# Shaping a minibinder against a DUF1508 protein

The target is a DUF1508 domain-containing protein from Pseudonocardiaceae, possibly just one domain of it.

Target sequence: MAVARFQIYRSSASGVTWRFLSANNRSLGQAVGGFPSVDACARAVAELRESLVNSTPALSRDTQLWSWRLRLGGTDLVVSSRRYHRRVQAQYACRSFLDLVGPAPVAAVEHF

The site combines a helix and nearby arginine-bearing loops, and the binder is a helical miniprotein of 73 residues.

Starting binder: SNNFEFDYDEVLADFLSDEEMSFEENIQELQEMISDVKADLRAQGGDSPELQQMLAMLYAIMEEVIRHHRAQQ

Modelled complex:
């Protein structure tokens, strides 16, 4: 049993970025884009936590699949890591992210 | 302080009306949701009435999906 946590890692597509994993290791949400360094990414995670109360969740459907995003002042900060066949799945994943992200640690990065 | 506000009838209707999902796929999706809720409930020490209610709803939906499938056999 893992704990819900942020993971900072290097992606071939995005460079240094983060994702948020649930206690059963499902990726719930991730950064929109990448960061120039691990330190910049870690600061973005800290800023996300601090700005969470001012953010707005949004559900959307594209090509019959549901996703969620978290927006601050018109800028997307978080996008769901998955697309979901059902609205209820996306809705629960978003609520789970919002409930878990505040106290969650940043785990050691295994792929650097 | 936010509640999970999910309507049993609305969610059930979504599972029963989707012609692109097989019975097996619907059960798999319900099992995955149940697993996720259980993991979240354990992370909160097992003491979340909202998550307990969500879990009960998902089991009830799964039972009805199974019953509906059997009635069509």
């Amino acid at each position: 049993m893992a704990v819900a946590r942020f993971q900072i890692y290097r992606s071939s597509a995005s460079g240094v970025t983060w994702r948020f994993l649930s206690a059963n290791n499902r990726s719930l949400g991730q950064a929109v884009g990448g960061f120039p360094s691990v330190d910049a990414c870690a600061r973005a995670v800290a800023e996300l936590r601090e700005s969470l109360v001012n953010s707005t969740p949004a559900l959307s459907r594209d090509t019959q699949l549901w996703s969620w995003r978290l927006r601050l002042g018109g800028t997307d900060l978080v996008v769901s890591s998955r697309r979901y066949h059902r609205r209820v799945q996306a809705q629960y994943a978003c609520r789970s992210f919002l409930d878990l992200v505040g106290p969650a640690p940043v785990a050691a990065v295994e792929h650097f | 302080s936010n509640n999970f506000e999910f309507d049993y009838d609305e969610v059930l209707a979504d599972f029963l009306s989707d012609e692109e999902m097989s019975f097996e796929e619907n059960i798999q999706e319900l099992q995955e949701m149940i697993s996720d809720v259980k993991a979240d409930l354990r992370a909160q020490g097992g003491d979340s009435p909202e998550l307990q209610q969500m879990l009960a709803m998902l089991y009830a939906i799964m039972e009805e999906v199974i019953r509906h499938h059997r009635a069509q056999q």

The target's helix presents Val88, Gln89 and Tyr92, while its loops offer Asn24, Arg26, His85 and Arg86. Below, target residues are labelled as such, and all others are the binder's. Every structure and every shift in binding comes from computation, with no experiment to confirm it. Each design is built on and compared with the incumbent, the best so far.

## Design 1

Q: What does p.Phe6Glu + p.Asp36Leu do?

A: The predicted effect is strongly negative. In the incumbent, Phe6 rests against target Val88, Gln91 and Tyr92, while Asp36 bonds with target Asn24 and Arg26. The variant cannot be placed reliably, perhaps because it puts charge on a greasy patch and grease on a polar one.

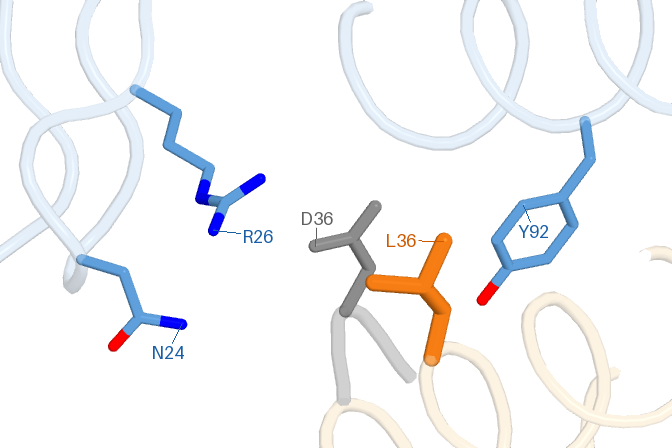
The p.Asp36Leu swap, with the old side chain gray, the new one orange, and target Asn24, Arg26 and Tyr92 blue. Here and below, any dashes link polar atoms that lie close in one sampled model; a bond that most other predictions lack is treated as absent in the text.

## Design 2

Q: How does p.Glu20Asp + p.Ala43Gly fare?

A: The predicted effect is neutral, so the incumbent stays. Loop residue Glu20 only grazes target Gln64, and Asp20 holds no lasting contact. Position 43 engages nothing consistently either way.

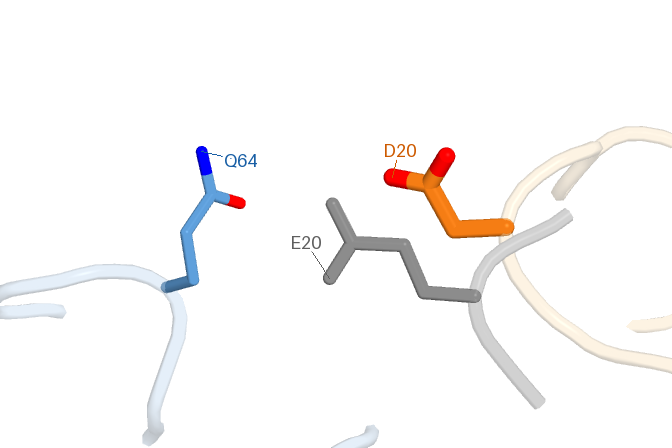
The p.Glu20Asp swap with target Gln64.

## Design 3

Q: What about p.Ser35Asp + p.Asp47Gly?

A: Again the predicted effect is neutral, and neither swap is kept. Position 35 brushes target Asn24 before and after, and loop position 47 stays unengaged. Glu5 gains a backbone hydrogen bond to target Gln91, without evident benefit.

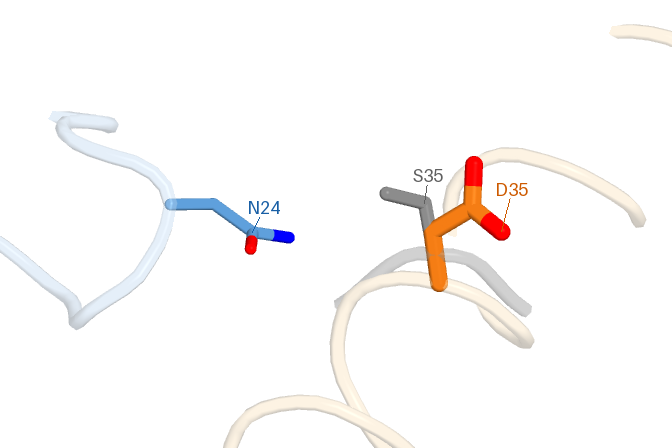
The p.Ser35Asp swap with target Asn24.

## Design 4

Q: What follows from p.Met21His + p.Ala39Val?

A: A large negative effect is predicted. Loop residue Met21 lies against target His85, whereas His21 merely skims target Arg86. Val39 still meets target Asn24, but Asp36 loses its hydrogen bond to that residue, so the added bulk may disturb this corner.

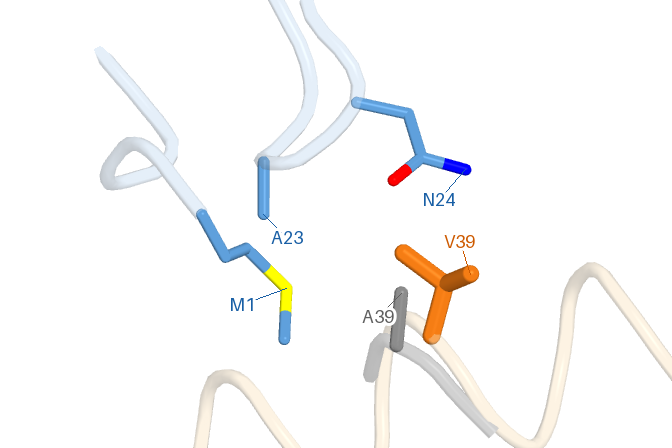
The p.Ala39Val swap with target Met1, Ala23 and Asn24.

## Design 5

Q: Where does p.Phe6Val + p.Val37Phe lead?

A: The predicted effect is negative. Val6 keeps target Tyr92 but trades target Val88 and Gln91 for Arg95, while Phe37, in helix 2, adds target Ser96. Despite gains elsewhere, Phe4, Met33 and Ala39 each lose packing, which suggests a poorer overall fit.

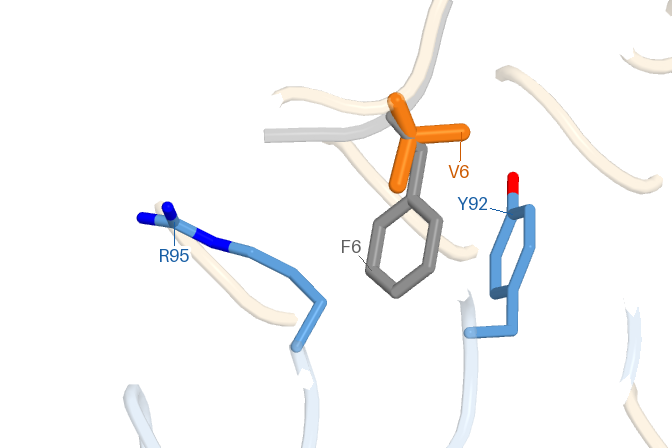
The p.Phe6Val swap with target Tyr92 and Arg95, the old binder overlaid on the new pose.

## Design 6

Q: What happens with p.Asp40Leu + p.Arg42Glu?

A: The effect is predicted to be sharply negative, and no dependable binding arrangement emerges. In helix 2 of the incumbent, Asp40 hydrogen-bonds to target Tyr92 and Ser96, and Arg42 leans on target Met1. Leucine cannot make those bonds, though the charge reversal at 42 may also contribute.

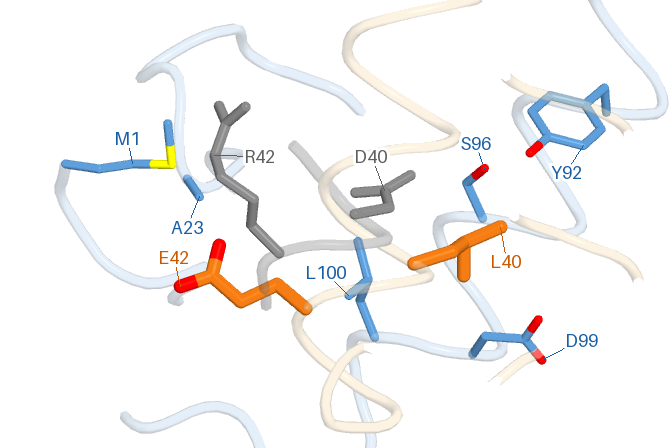
The p.Asp40Leu + p.Arg42Glu swaps with target residues including Met1, Tyr92 and Ser96.

## Design 7

Q: And p.Phe15Asp + p.Asp18His?

A: This pair has a strongly negative predicted effect. It removes the Phe15 ring that lies against target Arg86, along with the Asp18 carboxylate that bonds to target His85 and Arg86. The new pose is uncertain, plausibly because the grip on that loop is weakened.

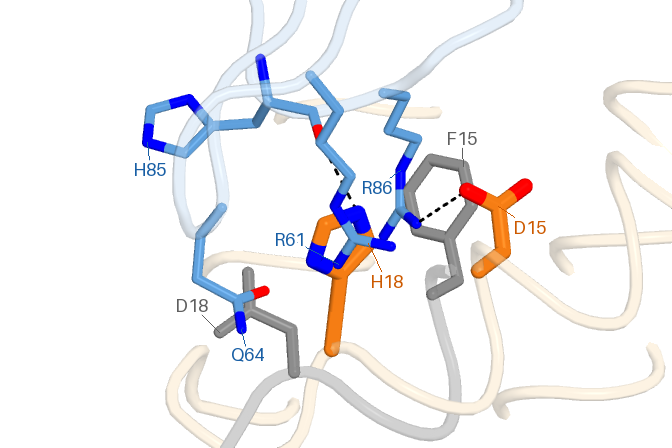
The p.Phe15Asp + p.Asp18His swaps with target Arg61, Gln64, His85 and Arg86, the old binder overlaid on the new pose.

## Design 8

Q: What comes of p.Asp14Tyr + p.Phe15Asn?

A: The predicted effect is heavily negative, with no trustworthy placement. Both original helix 1 residues hold target Arg86, Asp14 through a salt bridge and a backbone hydrogen bond. Tyrosine lacks the charge, and asparagine lacks phenylalanine's broad face.

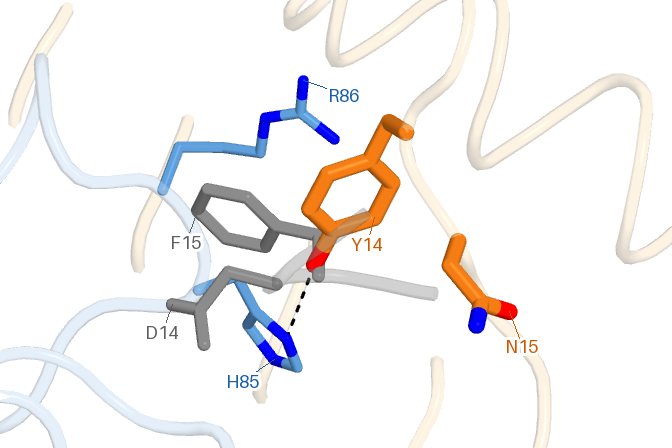
The p.Asp14Tyr + p.Phe15Asn swaps with target His85 and Arg86, the old binder overlaid on the new pose.

## Design 9

Q: How does p.Phe6Asp + p.Ala39Trp compare?

A: Its predicted effect is large and negative. Asp6 gives up phenylalanine's packing against the target helix. Trp39 still touches target Asn24, but Asp36 loses its bond there, and Leu51 leaves target Tyr92. Either swap could be responsible.

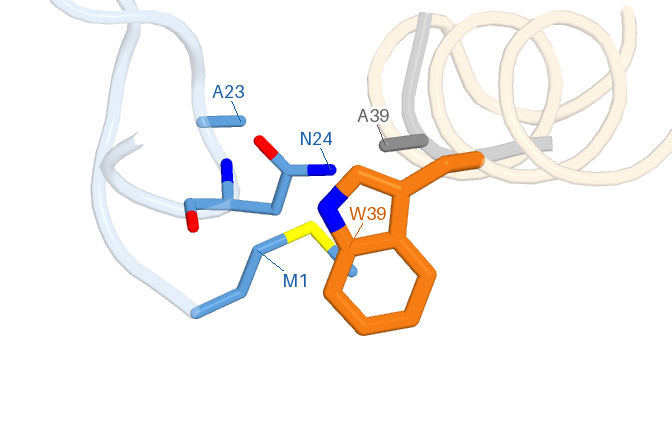
The p.Ala39Trp swap with target Met1, Ala23 and Asn24.

## Design 10

Q: What does p.Met21Asn + p.Asp40His do?

A: The predicted effect is positive, and this becomes the incumbent. Asn21 sits against target His85, as methionine does. His40 keeps a hydrogen bond to target Tyr92, exchanges the one to target Ser96 for target Asp99, and nestles against all of these and target Leu100. Nearby, Ser35 gains a bond to target Asn24, while Phe4 and Phe6 rearrange their packing. A ring that both packs and bonds is a likely explanation, although the swaps are not tested separately.

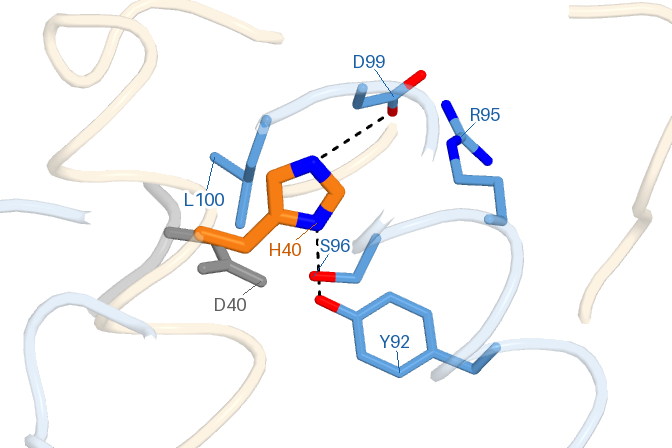
The p.Asp40His swap with target Tyr92, Arg95, Ser96, Asp99 and Leu100.

## Design 11

Q: What about p.Asn3Ile + p.Ala39Val?

A: A negative effect is predicted. Previously unengaged, position 3 now reaches target Pro57, Leu59 and Gln91, but the binder shifts and Phe4 changes partners. Val39 loses alanine's contact with target Ala23 and Asn24, and the new contacts apparently do not compensate.

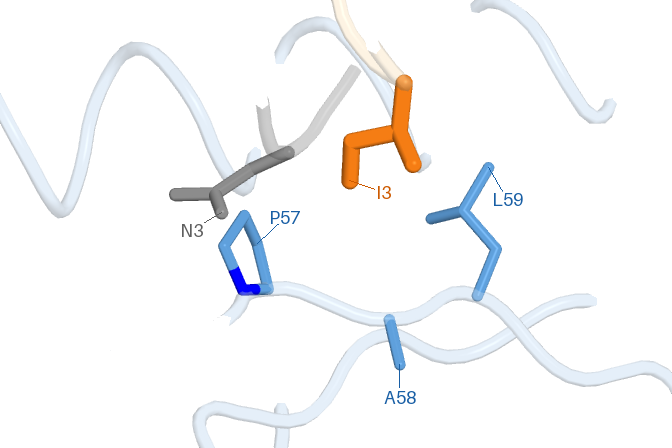
The p.Asn3Ile swap with target Pro57, Ala58 and Leu59, the old binder overlaid on the new pose.

## Design 12

Q: How does p.Val37Pro + p.His40Arg fare?

A: The predicted effect is severely negative, leaving no reliable pose. Val37 and His40 both engage target Tyr92 in the incumbent. Proline probably disrupts helix 2, and arginine may not fit where histidine does.

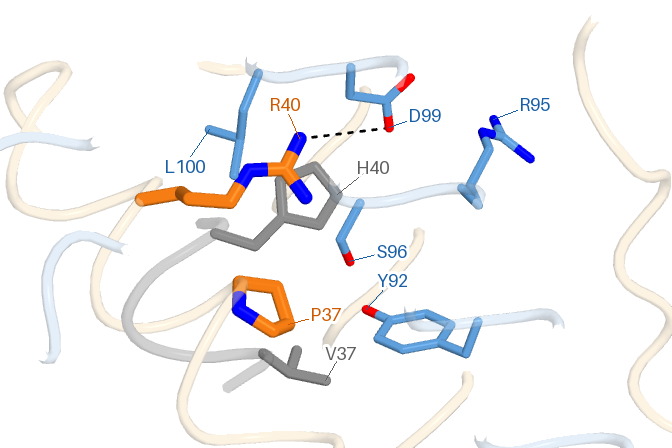
The p.Val37Pro + p.His40Arg swaps with target Tyr92, Arg95, Ser96, Asp99 and Leu100.

## Design 13

Q: What follows from p.Met33Leu + p.Ala39Val?

A: Conservative as they look, their predicted effect is strongly negative. Position 33, in helix 2, moves from target Gln89 to Tyr92, and Val39 hardly reaches target Asn24. Asp18 also loses its bond to target His85, hinting that the branched side chains unsettle the wider interface.

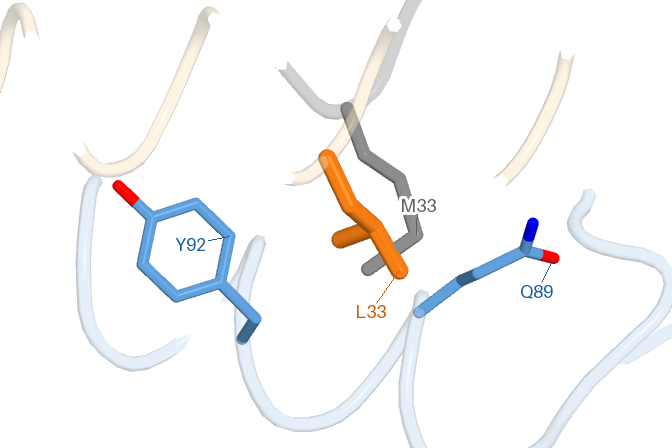
The p.Met33Leu swap with target Gln89 and Tyr92.

## Design 14

Q: And p.Glu29Met + p.Ala39Val?

A: The prediction is a large negative effect. Met29, in helix 2, lies against target His85 and Arg86 but cannot reproduce glutamate's salt bridge to the latter. Val39 again gives up close packing with target Ala23 and Asn24.

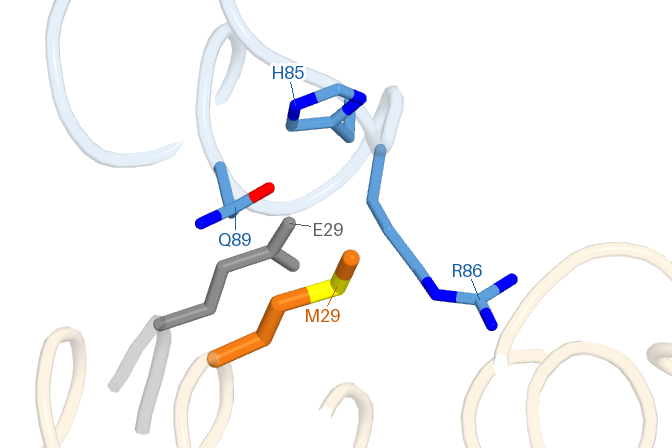
The p.Glu29Met swap with target His85, Arg86 and Gln89.

## Design 15

Q: What happens with p.Phe15Arg + p.Asp36Asn?

A: The predicted effect is sharply negative, and the binder's position becomes uncertain. Arg15 may repel target Arg86, phenylalanine's packing partner, while neutral Asn36 cannot keep aspartate's salt bridge to target Arg26.

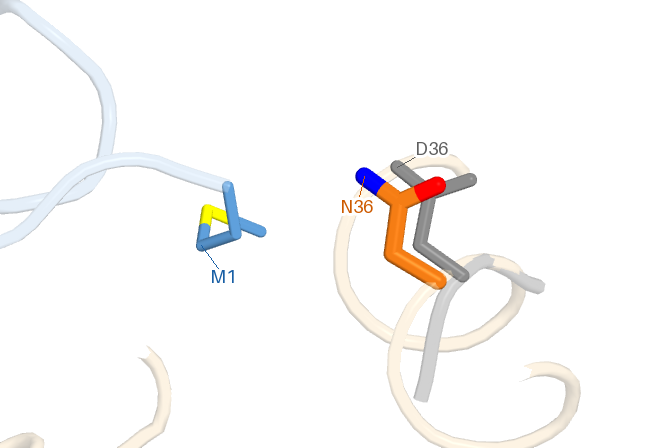
The p.Asp36Asn swap with target Met1, the old binder overlaid on the new pose.

## Design 16

Q: Where does p.Glu5Lys + p.Gln44Leu lead?

A: A positive effect is predicted, and both swaps join the incumbent. Loop position 5 has no persistent target contact either way, and position 44, in helix 2, only brushes target Asp99 before and after. The contacts do not explain this gain.

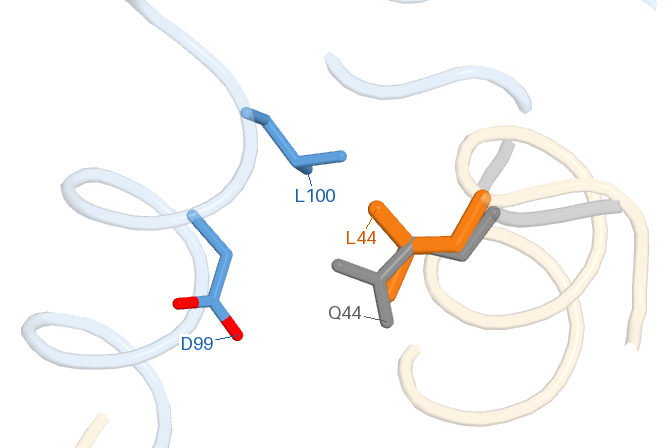
The p.Gln44Leu swap with target Asp99 and Leu100.

## Design 17

Q: What comes of p.Glu29Met + p.Ser48Asp?

A: The predicted effect is negative. Met29 stays against target His85 but forfeits the salt bridge to target Arg86 and the hydrogen bond to target Gln89. Since loop position 48 remains unengaged, losing glutamate is the likelier cause.

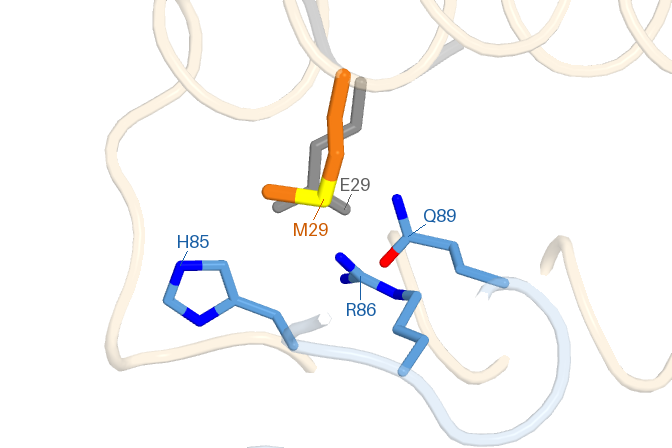
The p.Glu29Met swap with target His85, Arg86 and Gln89.

## Design 18

Q: What does p.Met33Leu + p.Ala39Val do on the current incumbent?

A: Here too the predicted effect is strongly negative. Leu33 again meets target Tyr92 instead of Gln89, and Val39 loses hold of target Ala23 and Asn24. Phe4 and Glu29 also shed packing, so the disturbance seems to spread.

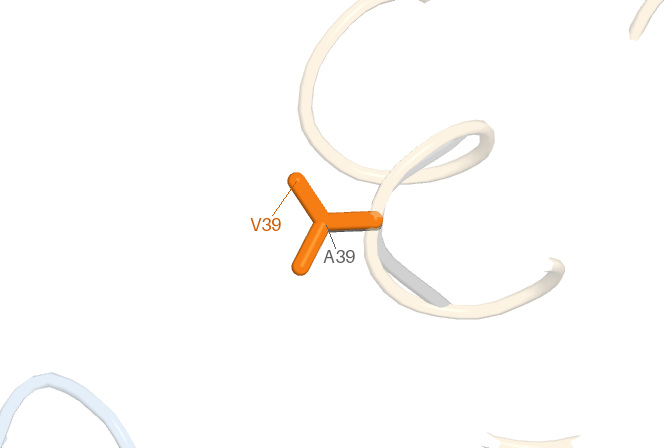
The p.Ala39Val swap, the old binder overlaid on the new pose, with no target residue near enough to draw.

## Design 19

Q: How does p.Phe15Ile + p.Leu44Ala compare?

A: Its predicted effect is large and negative. Ile15 still meets target Arg86, but Asp14 loses its backbone bond there and Glu29 its bond to target Gln89. Ala44 drops a faint contact with target Asp99. A flat ring at 15 may seat the arginine better, though either swap could matter.

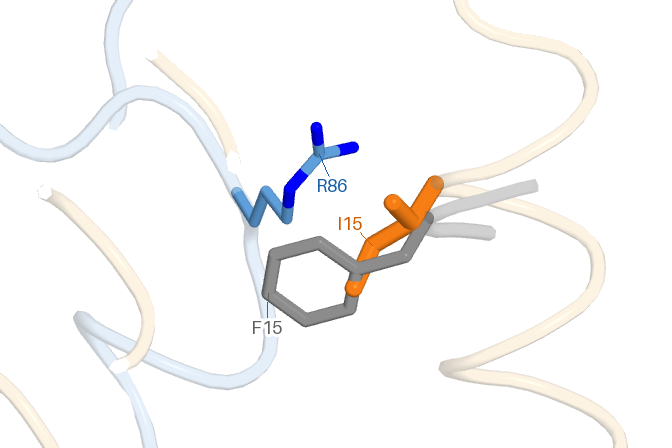
The p.Phe15Ile swap with target Arg86.

## What the target asks of a binder

The best overall is design 16, carrying p.Glu5Lys + p.Met21Asn + p.Asp40His + p.Gln44Leu. Relative to the start, the predicted effect is strongly positive, and the interface is modelled with confidence.

Final binder: SNNFKFDYDEVLADFLSDEENSFEENIQELQEMISDVKAHLRALGGDSPELQQMLAMLYAIMEEVIRHHRAQQ

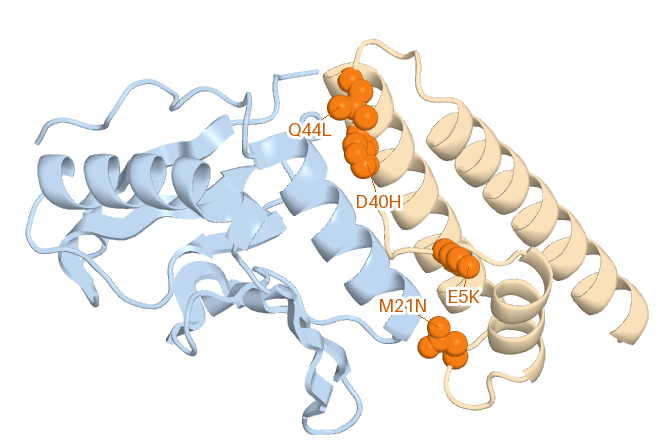
The whole final complex, with the target pale blue, the binder pale orange and side chains that differ from the start as orange spheres.

Because swaps come in pairs, preferences at single positions are inferences. The predictions favor surrounding target Arg86 with acids at 14, 18 and 29, a hydrogen-bonding Asn26 and an aromatic ring at 15. Along the target helix, they favor hydrophobic Phe4, Phe6, Val11, Val37 and Met54 over target Val88 and Tyr92, with flexible Met33 against target Gln89. Histidine suits position 40, where it links target Tyr92 and Asp99. Near target Asn24 and Arg26, they favor acidic Glu32 and Asp36 and a small alanine at 39.

The predictions argue against acids at 6, losing the ring at 15, removing the interface acids at 14, 18, 29 or 36, bulk at 39, proline at 37, and leucine or arginine at 40.